Q: The target is an anti-sigma factor antagonist from Desulfovibrionales: MQIDVSQIQDIVVIKPSGSMDATTTNIFVNACQESLDAGAVKILIDLAGIEYMSSAGLRGILTLLKGSRAKKVPVAFCNLQPMVSEVFKISGFTAMMPIYDTAEAALAKL

The starting design is an 89-residue minibinder: GGGHMSEELRELIRKASRFLYRLALEIGKTDREAGRKIYEAVEDLLERAEEEGSEEVREEIAELIIAAMEPYEAAIAKKKRKKKKKKKQ

Predicted complex (target, then binder):
């Protein structure tokens, strides 16, 4: 798994690529936690590079949401592929956080 | 409408519980106790949902779905292995 971290204005953009499963989720969670610890004030997770997300991946997302909520840092997601989108919907994540079709749409709203 | 709980949260609980009952049934085909444990956890959540805050309920739903997906993923993998082994030389 590769993770690209960038910043656009006051938004930290975290873009993981590959599968989010039991062997890779810690890399993603650590990147997110590092951004929160460094004082990120807004975070966008770009999931365009994630085709598959296991139960471990979903736990990583929940860990991020709990950490961002504790620090009152808004988090949004974008570019969900169909499998990931369906799992987010069923898991209730769509009611817990903003999800956008594109990074451009997310950046305009954050 | 009326009630203590928002309409959005009620709908989430309905959708999530239906999905979880389906997972419990599927898991139970290969691991009866694991399926039963998931079913009982859903029943427990439904009993307590009116007493908990909306944020706690949403988190519990997510936690339960994640916990159910682990044995479901294992059950699916076992089915695929069994199918391949039984079918061919």
């Amino acid at each position: 798994m590769q993770i690209d971290v960038s910043q656009i204005q006051d938004i930290v953009v975290i873009k993981p690529s590959g599968s989010m499963d039991a062997t890779t989720t810690n890399i993603f969670v650590n990147a997110c936690q590092e951004s929160l610890d460094a004082g990120a004030v807004k975070i966008l997770i770009d999931l365009a590079g994630i085709e598959y997300m296991s139960s471990a991946g979903l736990r990583g997302i929940l860990t991020l949401l709990k950490g961002s909520r504790a620090k009152k840092v808004p988090v949004a997601f974008c570019n969900l592929q169909p499998m990931v989108s369906e799992v987010f919907k069923i898991s209730g994540f769509t009611a817990m956080m903003p999800i956008y079709d594109t990074a451009e749409a997310a950046l305009a709203k954050l | 409408g009326g009630g203590h709980m928002s309409e959005e949260l009620r709908e989430l609980i309905r959708k999530a519980s239906r999905f979880l009952y389906r997972l419990a049934l599927e898991i139970g085909k290969t691991d009866r106790e694991a399926g039963r444990k998931i079913y009982e956890a859903v029943e427990d959540l439904l009993e307590r949902a009116e007493e908990e805050g909306s944020e706690e309920v949403r988190e519990e739903i997510a936690e339960l779905i994640i916990a159910a997906m682990e044995p479901y993923e294992a059950a699916i993998a076992k089915k695929k292995r069994k199918k391949k082994k039984k079918k061919k030389q």

Where is the site?

A: It is mostly helical, spanning target residues from Y52 to R69 and from V87 to M96. Hydrophobic side chains such as L58, L62, I90 and F93 lie alongside basic R59, K66 and R69. Nothing here is measured in a lab: structures and effects alike are computed.

Q: The starting binder has no reliable placement on the target. How does A16→S, in its helix 1, alter recognition?

A: Predicted recognition improves, and this candidate becomes the parent, the base for further mutations. The new hydroxyl hydrogen-bonds to the backbone of target I90, which may help settle the binder.

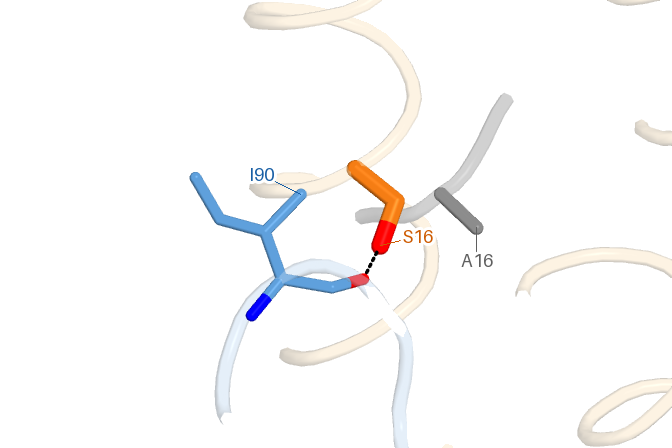
A16→S beside target I90, with the old side chain gray, the new one orange and the target blue. Each close-up shows one of several predicted models, with close polar atoms joined by dashes; the discussion ignores those that don't recur across predictions.

Q: What do S16→M and, in helix 3, I61→T, E70→Q and E73→A do to affinity? Binder S16 bonds to target I90, I61 rests on target S91, and E70 grazes target S55, to which E73 hydrogen-bonds.

A: They lower predicted affinity sharply, so the parent stays. The binder can no longer be placed reliably. Losing the hydrogen bonds is a plausible cause, though no mutation is isolated.

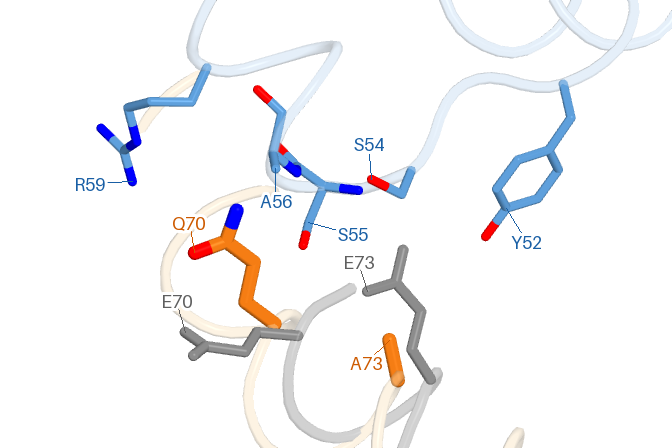
E73→A and E70→Q laid onto the parent's pose, near target Y52, S54, S55, A56 and R59.

Q: Binder E63, in helix 3, forms salt bridges with target R59 and K66 and touches target L62. Is E63→G a gain, loss or wash?

A: A predicted loss, so E63 stays. The pose becomes uncertain, perhaps because glycine both removes the charge pairing and loosens the helix.

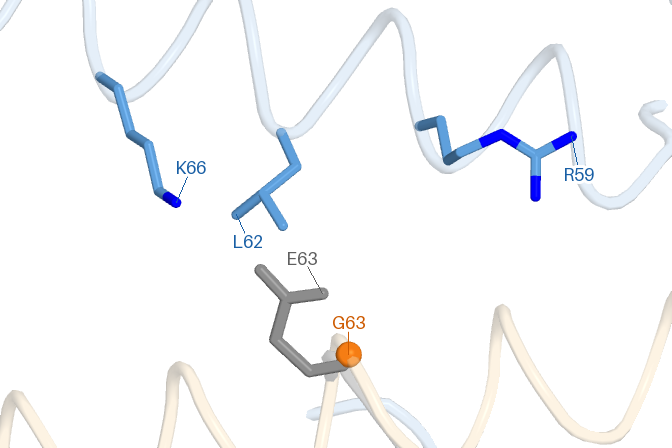
E63→G with target R59, L62 and K66.

Q: In helix 3, binder R58 lies against target A95 and M96, and E59 pairs with target R69. What is the verdict on R58→L with E59→Y?

A: Favourable: modelled binding goes up, and both carry forward. The leucine keeps the same partners, while the tyrosine spreads over target L62, K66, R69 and M96 and hydrogen-bonds to R69. Binder A62, M69 and E73 also gain packing. The ring's broad coverage may explain the gain, but the mutations are not separated.

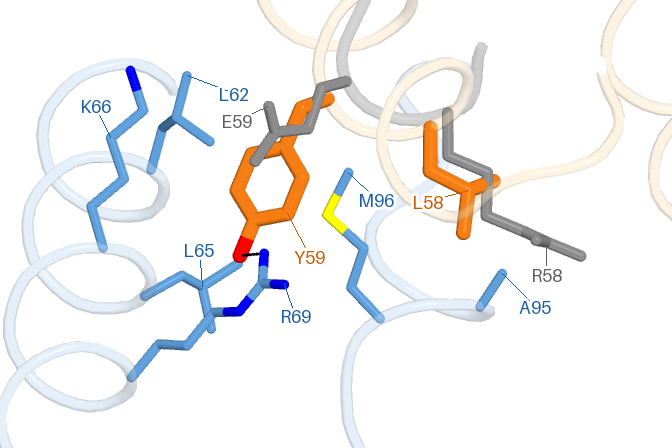
E59→Y and R58→L with target L62, L65, K66, R69, A95 and M96.

Q: Would F19→L in helix 1, with E55→D, I65→T and E70→Q in helix 3, hurt binding? The old residues respectively touch target I90, graze R69, cover I90 and S91, and pair with R59.

A: Yes, they are predicted to hurt, and are dropped. The aspartate gains a salt bridge to target R69, but the one to R59 goes. The leucine and threonine keep their partners, though possibly with less hydrophobic coverage.

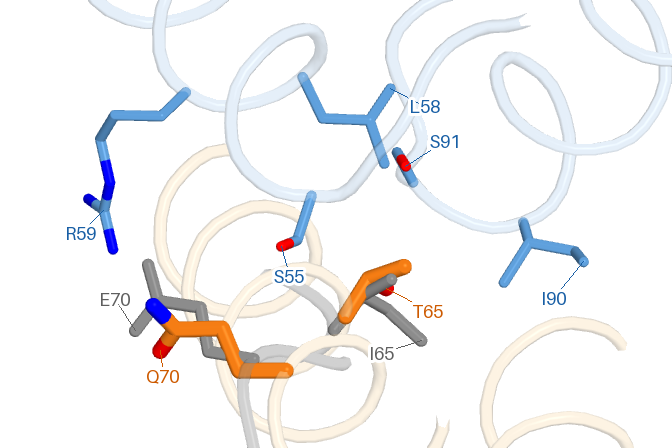
I65→T and E70→Q with target S55, L58, R59, I90 and S91.

Q: Binder E55 only brushes target R69. Is the E55→Q candidate a better binder than the parent?

A: No, they are predicted to be on par, and the parent stays. The glutamine makes no lasting contact, suggesting that this charge contributes little here.

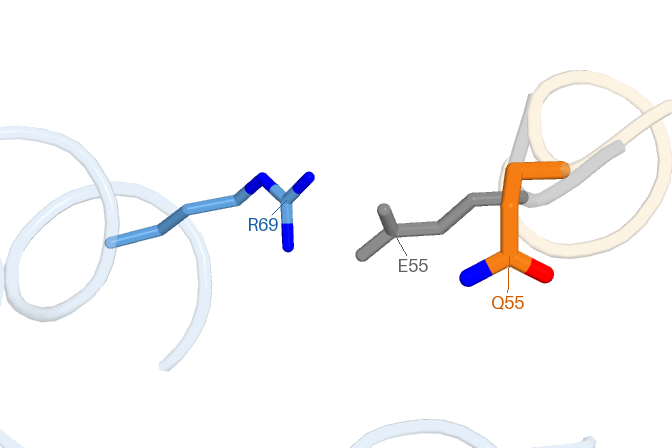
E55→Q with target R69.

Q: Binder P71, in helix 3, has no stable contact with the target. How does P71→A alter recognition?

A: Modelled recognition improves, and the mutation is kept. Contacts do not explain it: alanine makes none, and binder A62 loses its contact with target F93. Replacing proline may give a more regular helix.

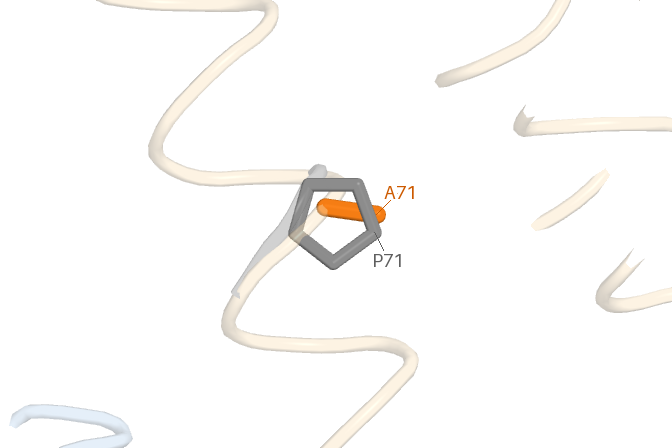
P71→A, with no target residue close enough to draw.

Q: Binder I65 sits against target I90 and S91. What does I65→V do to affinity?

A: It raises predicted affinity and joins the parent. Valine meets the same residues with one carbon fewer, so the contacts offer no clear reason.

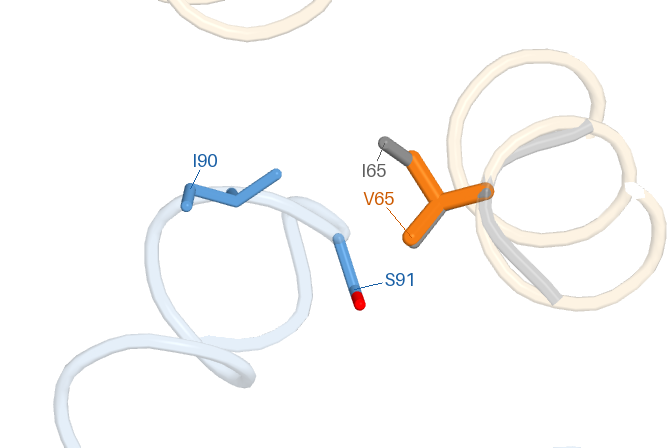
I65→V with target I90 and S91.

Q: Binder I66, in helix 3, nestles against target L58, R59 and L62. Gain, loss or wash for I66→N?

A: A large predicted loss, so I66 stays. Asparagine hydrogen-bonds to target R59 and the S55 backbone but leaves both leucines. Polar bonds apparently cannot replace that hydrophobic packing.

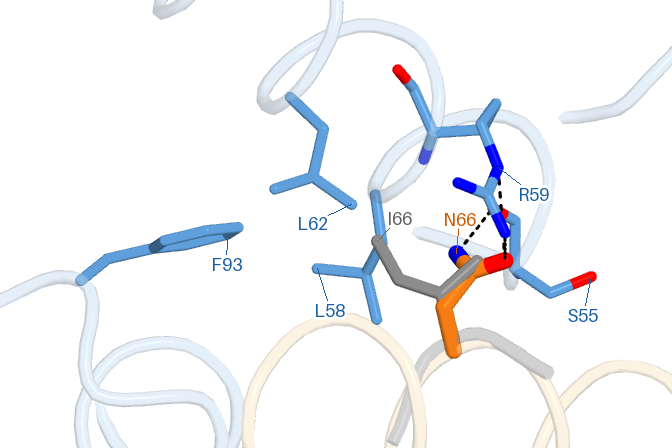
I66→N with target S55, L58, R59, L62 and F93.

Q: Binder E73 lies against target S55, hydrogen-bonding to its side chain and backbone. What is the verdict on E73→I?

A: Strongly unfavourable: computed binding falls steeply, and E73 stays. Isoleucine merely skims target S55, and its side chain cannot accept hydrogen bonds, which is probably the main cost. Binder Y59 also loses its bond to target R69.

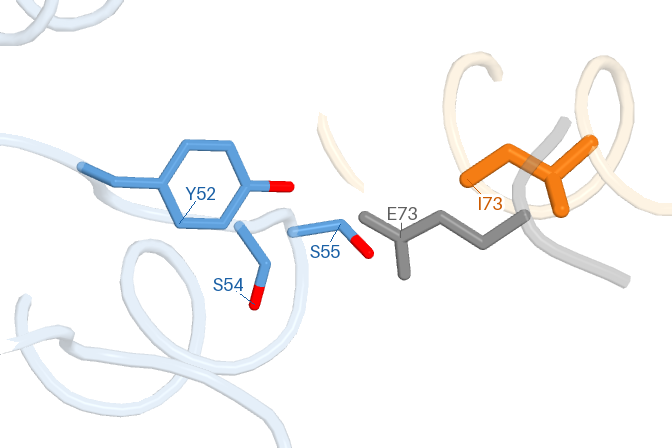
E73→I with target Y52, S54 and S55.

Q: Would L20→A, E50→N, L58→R and E70→A together hurt? Binder L20 in helix 1 and E50 in helix 2 have no lasting target contacts. Binder L58 touches target A95 and M96, while E70 touches target S55 and pairs with target R59.

A: No, they are expected to help, and all four carry forward. The arginine touches target M96, A70 gives up the salt bridge, and binder A62 regains target F93. No single mutation can be credited, but that bridge appears dispensable.

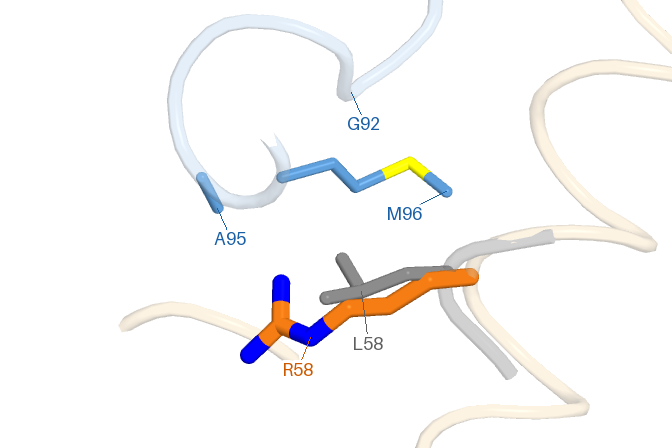
L58→R with target G92, A95 and M96.

Q: Binder R58 now rests on target M96, and I61 grazes target I90 and S91. Does R58→K with I61→S make a better binder?

A: No, a poorer one by prediction, so neither is kept. Lysine adds packing and a backbone hydrogen bond at target A95, but serine only brushes target S91, and binder A62 loses target L62. The small polar serine may support the neighbouring packing less well, though either mutation could be responsible.

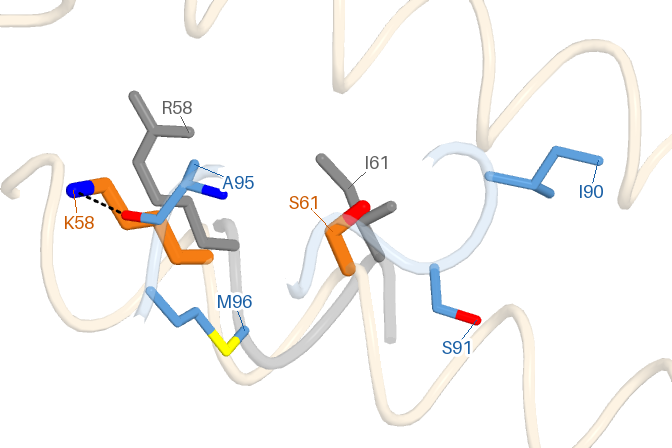
R58→K and I61→S with target I90, S91, A95 and M96.

Q: Binder V42, in helix 2, has no steady partner on the target. How does V42→A alter recognition?

A: Predicted recognition is essentially unchanged, and the parent stays. Alanine has no partner either, probably because this position lies away from the interface.

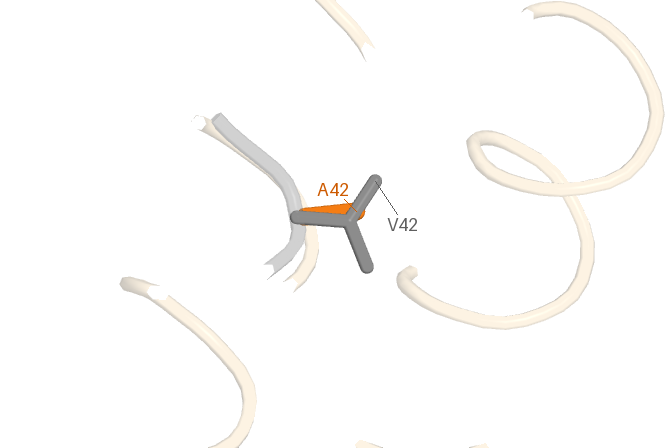
V42→A, with no target residue near enough to show.

Q: Binder A62, in helix 3, touches target L62 and F93. What does A62→I do to affinity?

A: It raises computed affinity, giving a new parent. Isoleucine meets the same hydrophobic pair and likely fills the space more fully. Binder M69 gains contact with target V87, while E63 loses its bridge to target K66.

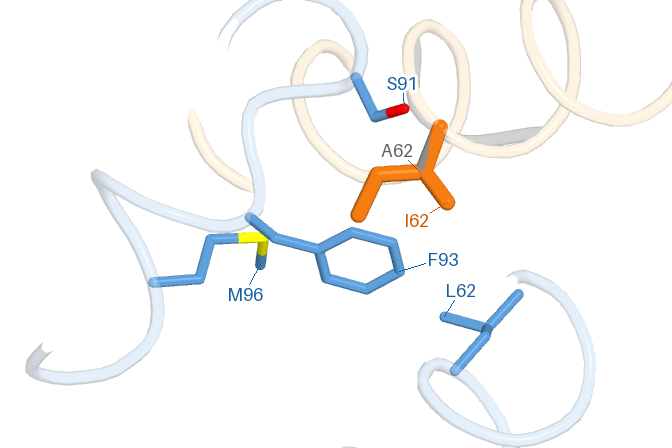
A62→I with target L62, S91, F93 and M96.

Q: Binder V65 still covers target I90 and S91. Is the reversal, V65→I, a gain, loss or wash?

A: A predicted wash, so valine stays. The contacts are the same, and valine's earlier advantage may depend on the surrounding residues.

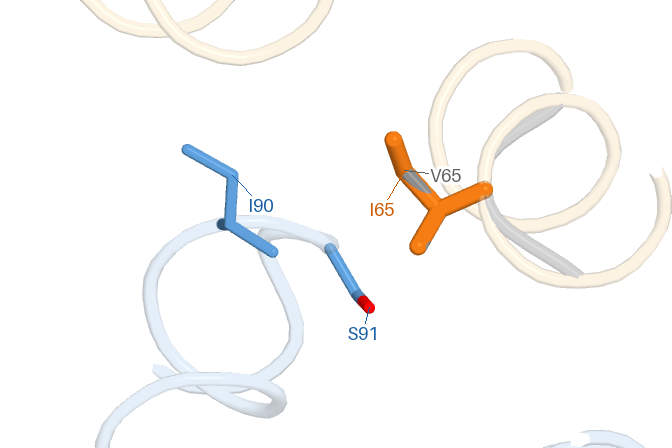
V65→I with target I90 and S91.

Q: Binder I62 presses against target L62 and F93. What is the verdict on I62→S?

A: Unfavourable: modelled binding goes down, and the parent stays. Serine hydrogen-bonds to the backbone of target S91 but loses F93, while binder R58 and Y59 lose target M96 and L65 respectively. It seems too small and polar for this spot.

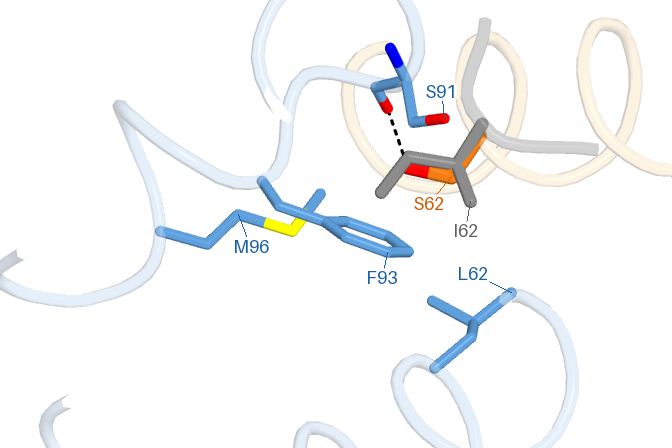
I62→S with target L62, S91, F93 and M96.

Q: Would I62→T, against that same hydrophobic pair, hurt?

A: Yes, it is predicted to hurt, so isoleucine stays. Threonine keeps both partners and bonds to the target S91 backbone, but the same neighbouring contacts go, along with binder E55's bridge to target R69. A hydroxyl again looks a poor trade for hydrophobic bulk.

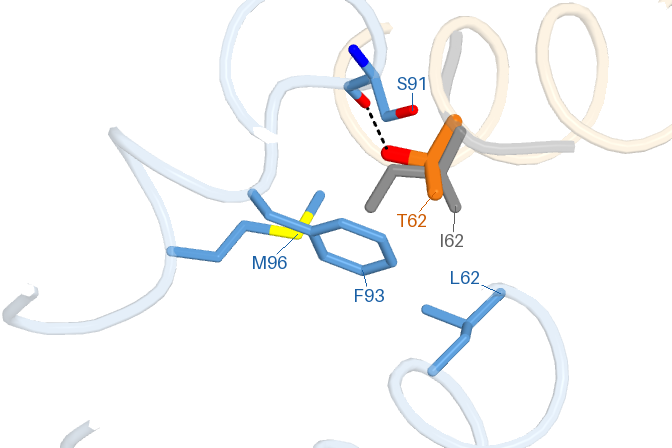
I62→T with target L62, S91, F93 and M96.

Q: Is I62→F, putting a ring where isoleucine meets target L62 and F93, better than the parent?

A: No, it is predicted to bind far more poorly and is dropped. Phenylalanine touches target L58, L62, S91, F93 and M96, so lost contacts at this position are not the explanation. The ring may be too bulky to let the helix seat properly.

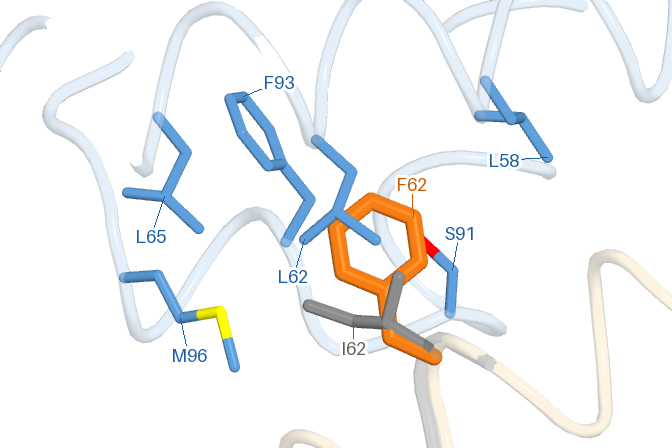
I62→F with target L58, L62, L65, S91, F93 and M96.

Q: Which design is best overall?

A: The parent carrying A16→S, L20→A, E50→N, E59→Y, A62→I, I65→V, E70→A and P71→A. It has a confidently modelled interface and is predicted to bind far better than the start. Its sequence is: GGGHMSEELRELIRKSSRFAYRLALEIGKTDREAGRKIYEAVEDLLERANEEGSEEVRYEIIELVIAAMAAYEAAIAKKKRKKKKKKKQ

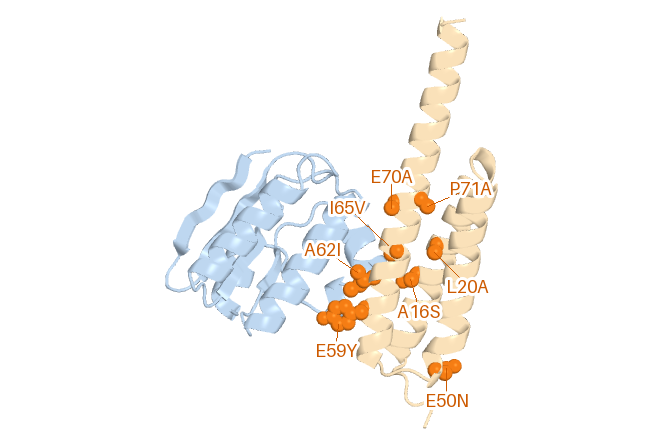
The final complex, with the target pale blue, the binder pale orange and side chains that differ from the start as orange spheres.

Q: What does this target want from a binder?

A: The predictions favour a hydrophobic face on helix 3. Binder position 62 suits a medium aliphatic side chain against target L62 and F93, and position 66 suits isoleucine against target L58 and L62. Valine or isoleucine at binder 65 covers target I90, and binder M69 reaches target V87.

Around that core, they favour binder E73 hydrogen-bonding to target S55, an acidic E63 near the target's basic residues, and Y59 lying across target L62, L65, K66 and M96 while bonding to R69. From helix 1, S16 bonds to the target I90 backbone, with L12 and F19 packing nearby.

They disfavour polar residues at binder 62 or 66, even ones that add hydrogen bonds, as well as phenylalanine at 62, glycine at 63, proline at 71 and loss of the hydrogen bonds at 73.